The target is a NucA/NucB deoxyribonuclease domain-containing protein from Streptomyces.

Target sequence: MRLPGFAPTFSLSHTDPKVNESATHIADAQRAITGHPGASTPLHRITDERTISKHRSAMCGRSHAPSGKDCDEYPFAATKEGGNPRRGSIRVISAGDNRTADALLGSCYKSQRVLNSDAYYVHIK

Starting nanobody, numbered sequentially along its chain: QVKLEESGGGLVQAGRSLRLSCAASEHISGFYFMGWFRQAPGKERESVAVIIIPNDSPSYADSVKGRFTISRDNAKKTLYLQMNSLKPEDTAVYYCAARGVGKDGYDSWGQGTQVTVSS

Structure prediction before any mutation:
Amino acid sequence: MRLPGFAPTFSLSHTDPKVNESATHIADAQRAITGHPGASTPLHRITDERTISKHRSAMCGRSHAPSGKDCDEYPFAATKEGGNPRRGSIRVISAGDNRTADALLGSCYKSQRVLNSDAYYVHIK
Amino acid sequence: QVKLEESGGGLVQAGRSLRLSCAASEHISGFYFMGWFRQAPGKERESVAVIIIPNDSPSYADSVKGRFTISRDNAKKTLYLQMNSLKPEDTAVYYCAARGVGKDGYDSWGQGTQVTVSS
Repeated sequence: MRLPGFAPTFSLSHTDPKVNESATHIADAQRAITGHPGASTPLHRITDERTISKHRSAMCGRSHAPSGKDCDEYPFAATKEGGNPRRGSIRVISAGDNRTADALLGSCYKSQRVLNSDAYYVHIK
Repeated sequence: QVKLEESGGGLVQAGRSLRLSCAASEHISGFYFMGWFRQAPGKERESVAVIIIPNDSPSYADSVKGRFTISRDNAKKTLYLQMNSLKPEDTAVYYCAARGVGKDGYDSWGQGTQVTVSS
């Protein structure tokens, strides 16, 4: 049994217009994917760039989203749970939304000291 | 080997419409992504519209949003691009492309069809 409050939580709001598309995608993915990764079970950060690149290649890859758009992945490529098409979700969203959400995640990693292999949760409010 | 063949290009007056077709040699539901790209003379090829096949999720470049619609007919193994309210800036060679499951990018491309929009 994991004790509450020992694993950090990254939060986004689906009503925040800066990250609405990212938040909506994550919420949809958490509902649809078996095991509800990030919600019912934690994600685990990885920092090895080679592994992250392999995760991206298996999911969004070189999809060449239209101008102003990015291909978004959940679970994130920088997690142990990422990079699995059978247990993951992709969605094309605006690049500005994606960049803002990515910056907030990075800030969360720093402020909550989420290091390589550390567990964390993702909450959409 | 997957073959993609575009058709429906031509010369058209500004404000008019064209519908491009992309006939695939294999069933479309076996792809991960499909999309339409275009290349104008002297410019780099750009993504115009893409669709994530498993979730039927289309996305468009801002320059064509509201005017172009990507769609498909699985029974005919055909991807479409409906292009409304055409502008001279839409003049380009249009390519159909597909990304197979297990690939990290678009691995199948058509030969292209010319679209020319006159003012």

All structures and binding effects described here are computed, and none comes from a laboratory measurement.

## Variant 1: R99→K

The binder's R99, in CDR3, hydrogen-bonds to target S63 and to the backbone of target S57, M59 and C60. With lysine in its place, predicted binding is essentially unchanged, and the starting design stays.

K99 keeps only the bond to M59. Elsewhere, binder F33 and V101 gain packing against target C71 and P85 respectively, and binder D104 gains a hydrogen bond to target S57. These additions may offset the loss.

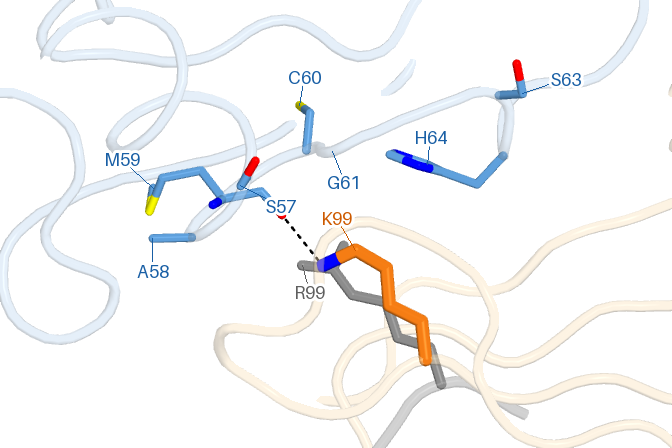
R99→K near target S57, M59, C60 and S63, with the old side chain gray, the new one orange and target residues blue. Throughout, dashed lines are the polar contacts of just the one model drawn; the text follows the consensus of the predictions, so the two can differ.

## Variant 2: F33→M, V101→P, K103→S

In CDR1, F33 rests against target S63 and I90. In CDR3, V101 has no lasting target contact and K103 only grazes target S57. Predicted affinity rises, and all three swaps are carried forward.

The new residues make much the same contacts as the old, leaving the gain unexplained. Flexible methionine may fit better, or proline may steady the loop, but no single swap can take the credit.

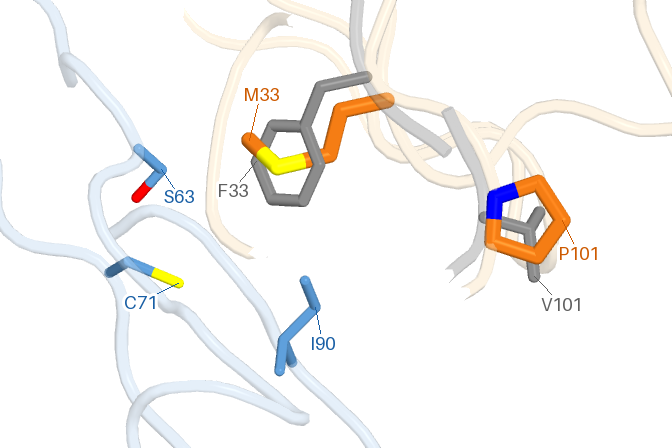
F33→M and V101→P, with target S63, C71 and I90.

## Variant 3: R99→K, D104→G, Y106→F

All three sit in CDR3. R99 bonds to the target backbone at S57, M59 and C60, while Y106 lies against target S63. D104 touches target S57 and holds target R62 through a salt bridge and a backbone hydrogen bond. Computed binding goes down sharply from the best design so far, and the swaps are dropped.

The variant has no reliably predicted placement on the target. Losing the aspartate's charge and the arginine's bonding pattern could both contribute.

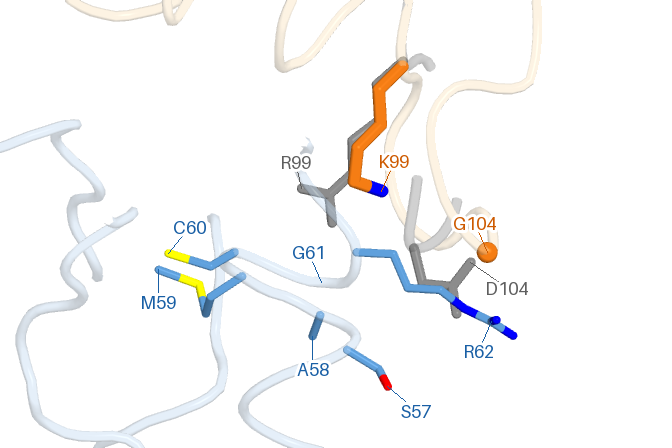
R99→K and D104→G, laid onto the earlier design's pose beside target S57 through R62.

## Variant 4: R99→K

The lysine swap appears alone again, now in variant 2, where R99 bonds to the backbone of target S57, M59 and C60. This variant is predicted to bind much more weakly, so arginine stays.

K99 again reaches only M59. Binder Y32 and P101 gain contact with target P85, and binder G102 forms a backbone bond with target A58, apparently without making up the loss. Arginine's broad guanidinium group can bridge several backbone oxygens more readily than lysine's amine. The contrast with variant 1 suggests that the cost of giving it up depends on the surrounding sequence.

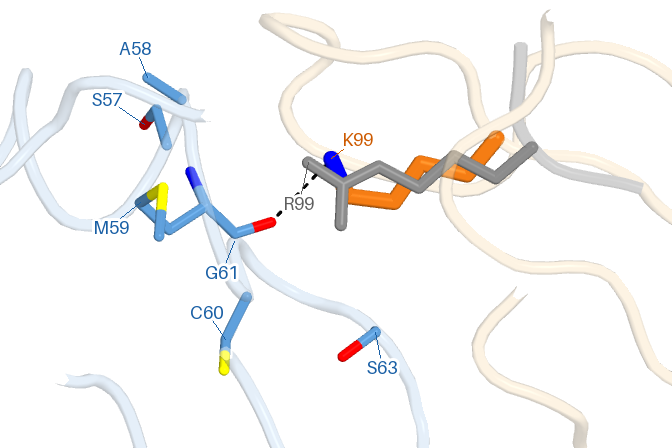
R99→K beside target S57, M59, C60 and S63.

## Variant 5: Y32→M, I52→W, N55→G

Y32 in CDR1 lies against target M59 and I90. In CDR2, I52 also touches target I90, and N55 hydrogen-bonds to that residue's backbone. Predicted affinity falls steeply, and none of the swaps is kept.

M32 shifts to target P85, W52 still meets I90, and G55 makes no stable contact. Binder M33 loses I90 too. Binder S59 gains a bond to the backbone of target V92, but binder K65 approaches the similarly charged target K69. A loosened hold around I90 is a plausible cause.

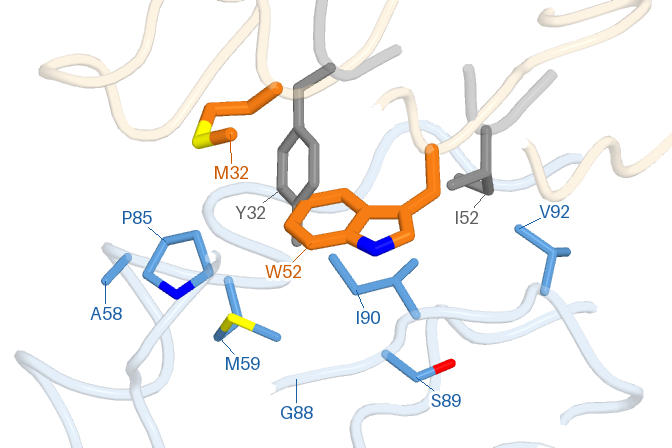
Y32→M and I52→W among target M59, P85, I90 and V92.

## Variant 6: Y32→N

Here only Y32 changes, exchanging the ring that covers target M59 and I90 for a small amide. Predicted binding is greatly reduced, and tyrosine is retained.

N32 scarcely reaches either residue. In CDR3, R99 adds packing against target C60, and D104 moves its packing from target S57 to R62. A short polar side chain probably cannot cover this hydrophobic patch as the ring does.

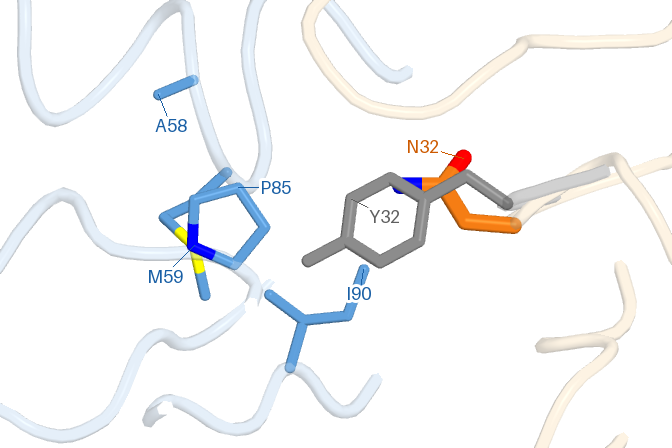
Y32→N with target A58, M59, P85 and I90.

## Variant 7: I52→V

This swap trims one carbon from CDR2's I52, which leans on target I90. The variant is predicted to bind more tightly and becomes the best design so far.

V52 touches the same residue, so its contacts offer no explanation. Perhaps the smaller side chain fits more easily where binder Y32, M33 and N55 also gather around I90.

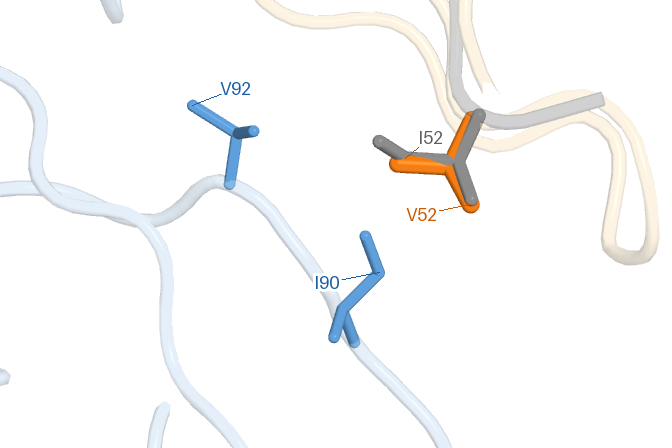
I52→V next to target I90 and V92.

## Variant 8: S103→G, D104→N, G105→L

In CDR3, S103 and G105 lightly brush target S57 and R62 respectively. Between them, D104 touches target S57 and makes its salt bridge and backbone bond with R62. Computed binding goes down, leaving variant 7 in place.

G103 still only brushes the target. N104 hydrogen-bonds to the backbone of R62, and both N104 and L105 pack against that arginine, but the salt bridge and the packing against target S57 are gone. The added contact may not repay the lost charge pairing, though the glycine changes could also alter the loop's flexibility.

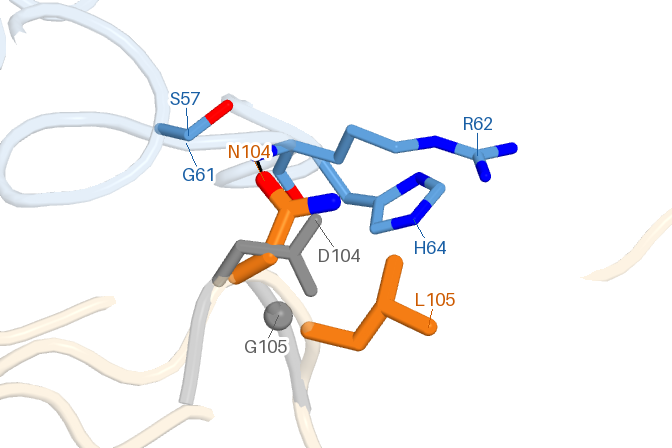
D104→N and G105→L near target S57, G61, R62 and H64.

## Variant 9: V50→L, S57→G, Y106→N

In CDR2, V50 sits against target P66 and V92, and the binder's own S57 grazes target R91. CDR3's Y106 now contacts target S63 and H64 and bonds to the S63 backbone. Predicted affinity falls a long way, and the swaps are discarded.

The modelled complex is too uncertain to show new contacts. Leucine may crowd its site, and asparagine may be too short to stand in for tyrosine.

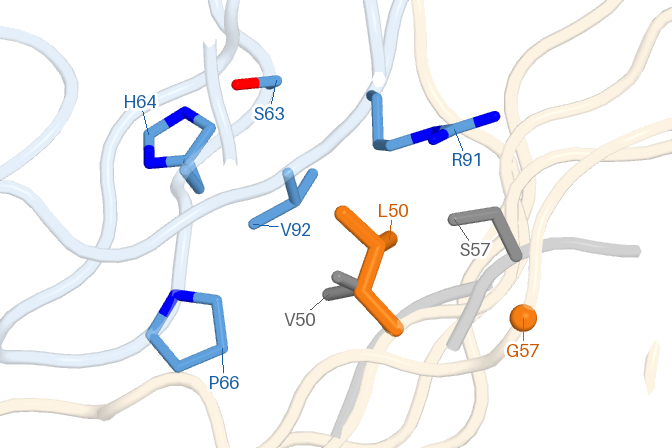
Binder V50→L and S57→G, laid onto the earlier design's pose near target P66, R91 and V92.

## Variant 10: V50→W

Tryptophan alone replaces the valine that meets target P66 and V92. The result is predicted to bind far more weakly, so V50 stays.

No dependable binding geometry emerges. The simplest inference is that a bulky indole does not fit a space that suits valine.

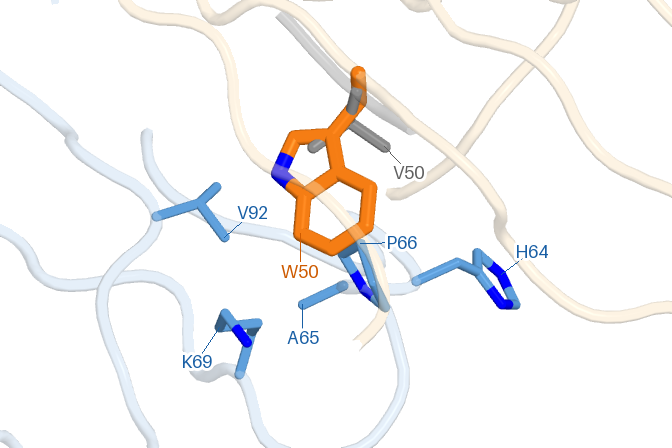
V50→W, laid onto the earlier design's pose near target H64, P66, K69 and V92.

## Variant 11: Y32→I, M33→L, S57→V

CDR1's Y32 and M33 share target I90, with Y32 also on target M59 and M33 on target S63. Binder S57 just reaches target R91. Predicted binding is strongly reduced, and the variant is set aside.

V57 now packs against R91, and binder D104 against target R62. However, I32 loses M59 and hardly meets I90, while L33 keeps only I90. Target H64 also loses its backbone bond with binder S47 and its packing with binder Y106. Removing the ring at position 32 may be part of the cause, as variant 6 suggests.

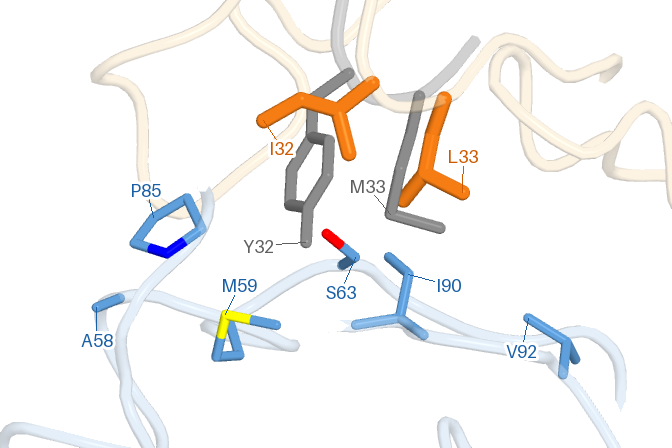
Y32→I and M33→L with target M59, S63, P85 and I90.

## Variant 12: M33→L, V52→I, R99→K

Each CDR receives a swap. M33 contacts target S63 and I90, V52 contacts I90, and R99 bonds to the target backbone. Computed binding goes down substantially, and nothing is carried forward.

New contacts cannot be assigned with confidence. The result fits the earlier preference for valine at 52 and the cost of lysine in variant 4, while leucine's share is unknown.

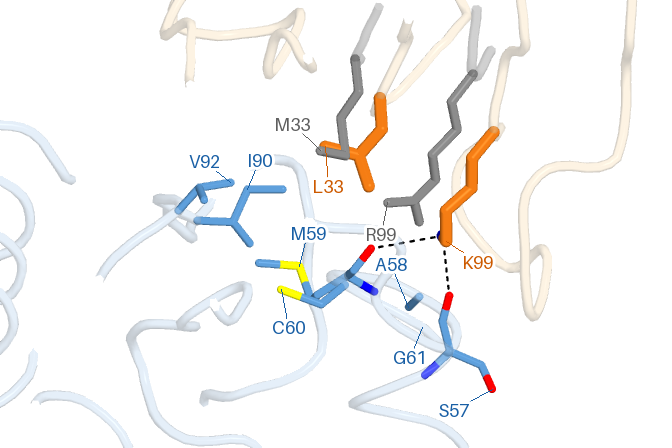
R99→K and M33→L with target S57, M59, C60 and I90.

## Variant 13: V52→I, S59→R, R99→Y

In CDR2, V52 and S59 rest on target I90 and V92 respectively, while CDR3's R99 holds the backbone of target S57, M59 and C60. Predicted affinity falls far below that of the best design so far, which is retained.

How this variant would sit is unclear. Tyrosine cannot reproduce arginine's array of hydrogen-bond donors, and a long arginine at binder position 59 might crowd V92.

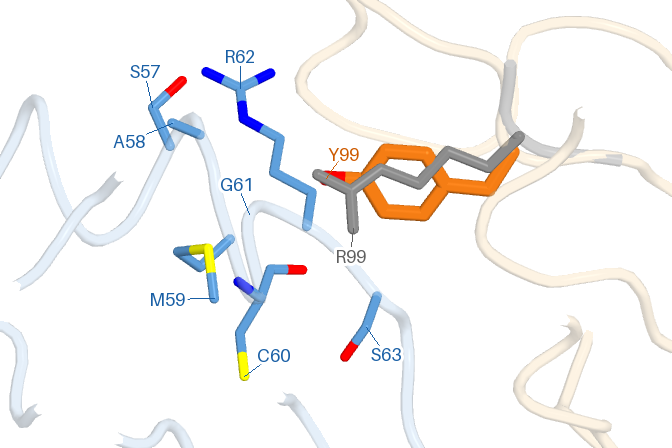
R99→Y, laid onto the earlier design's pose beside target S57 through S63.

## Variant 14: G100→S

G100 follows R99 in CDR3 and has no persistent contact with the target. Predicted binding is about the same with serine, and the swap is not adopted.

S100 finds no steady partner either. The loop appears to have room for a small side chain here without benefiting from it.

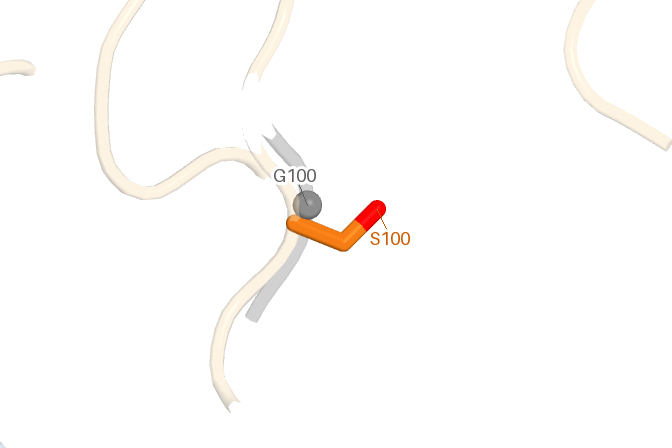
G100→S, with no target residue close enough to be drawn.

## Variant 15: R99→A

Alanine cuts R99 back to a methyl group, removing the atoms that bond to target S57, M59 and C60. Computed binding goes down steeply, and R99 is kept.

Although the predicted arrangement is unreliable, this single swap isolates the arginine side chain. Its bonds to the target backbone probably anchor CDR3.

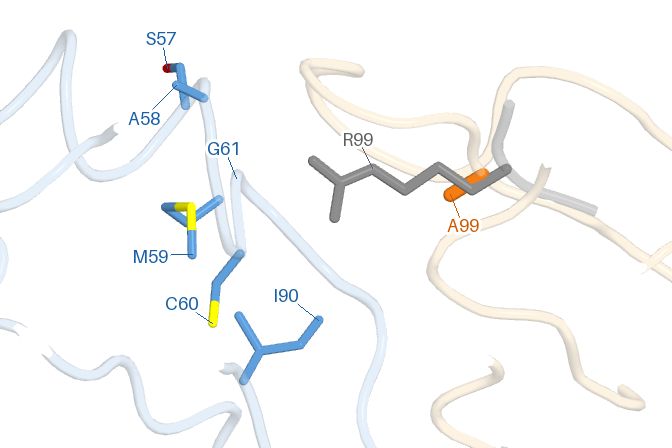
R99→A with target S57, M59, C60 and I90.

## Variant 16: V50→M, R99→F, G105→D

V50 in CDR2 meets target P66 and V92. In CDR3, R99 bonds to the target backbone and G105 skims target R62. The variant is predicted to bind much more weakly and is dropped.

No trustworthy placement is found. Phenylalanine's ring cannot donate arginine's hydrogen bonds, which may be explanation enough, but the other swaps could add to the loss.

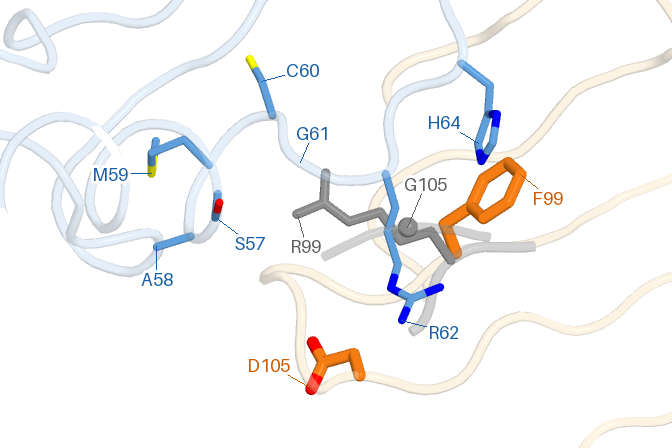
R99→F and G105→D near target S57, M59, C60 and R62.

## The final design and what the target favors

The best design overall is variant 7, carrying F33→M, I52→V, V101→P and K103→S. It is predicted to bind far more tightly than the starting nanobody, with a confidently modelled interface.

Final sequence: QVKLEESGGGLVQAGRSLRLSCAASEHISGFYMMGWFRQAPGKERESVAVIVIPNDSPSYADSVKGRFTISRDNAKKTLYLQMNSLKPEDTAVYYCAARGPGSDGYDSWGQGTQVTVSS

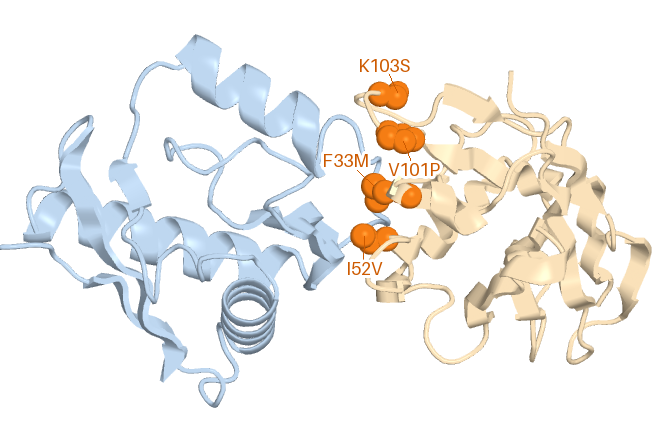
The whole final complex, with the target pale blue, the binder pale orange and side chains that differ from the start as orange spheres.

In CDR3, the predictions favor arginine at 99, bonding to the backbone of the target helix at S57, M59 and C60. They also support an acidic D104 paired with target R62 and an aromatic Y106 against target S63 and H64, though these positions change only alongside others.

Around target I90, they favor a broad ring at binder position 32 and a compact valine at 52, accompanied by flexible M33 and the hydrogen-bonding amide of N55. Small side chains appear to suit the neighboring surface, with binder V50 on target P66 and V92, and binder S59 on V92. The framework takes part too, although no swap tests it: F37 and S47 meet target H64, while Y60 and the acidic D62 engage target K69.

The predictions argue against replacing the binder's R99, even with lysine, which is tolerated only in the starting sequence. They also discourage shrinking Y32, putting a bulky residue at 50 and, more tentatively, removing the charge of D104.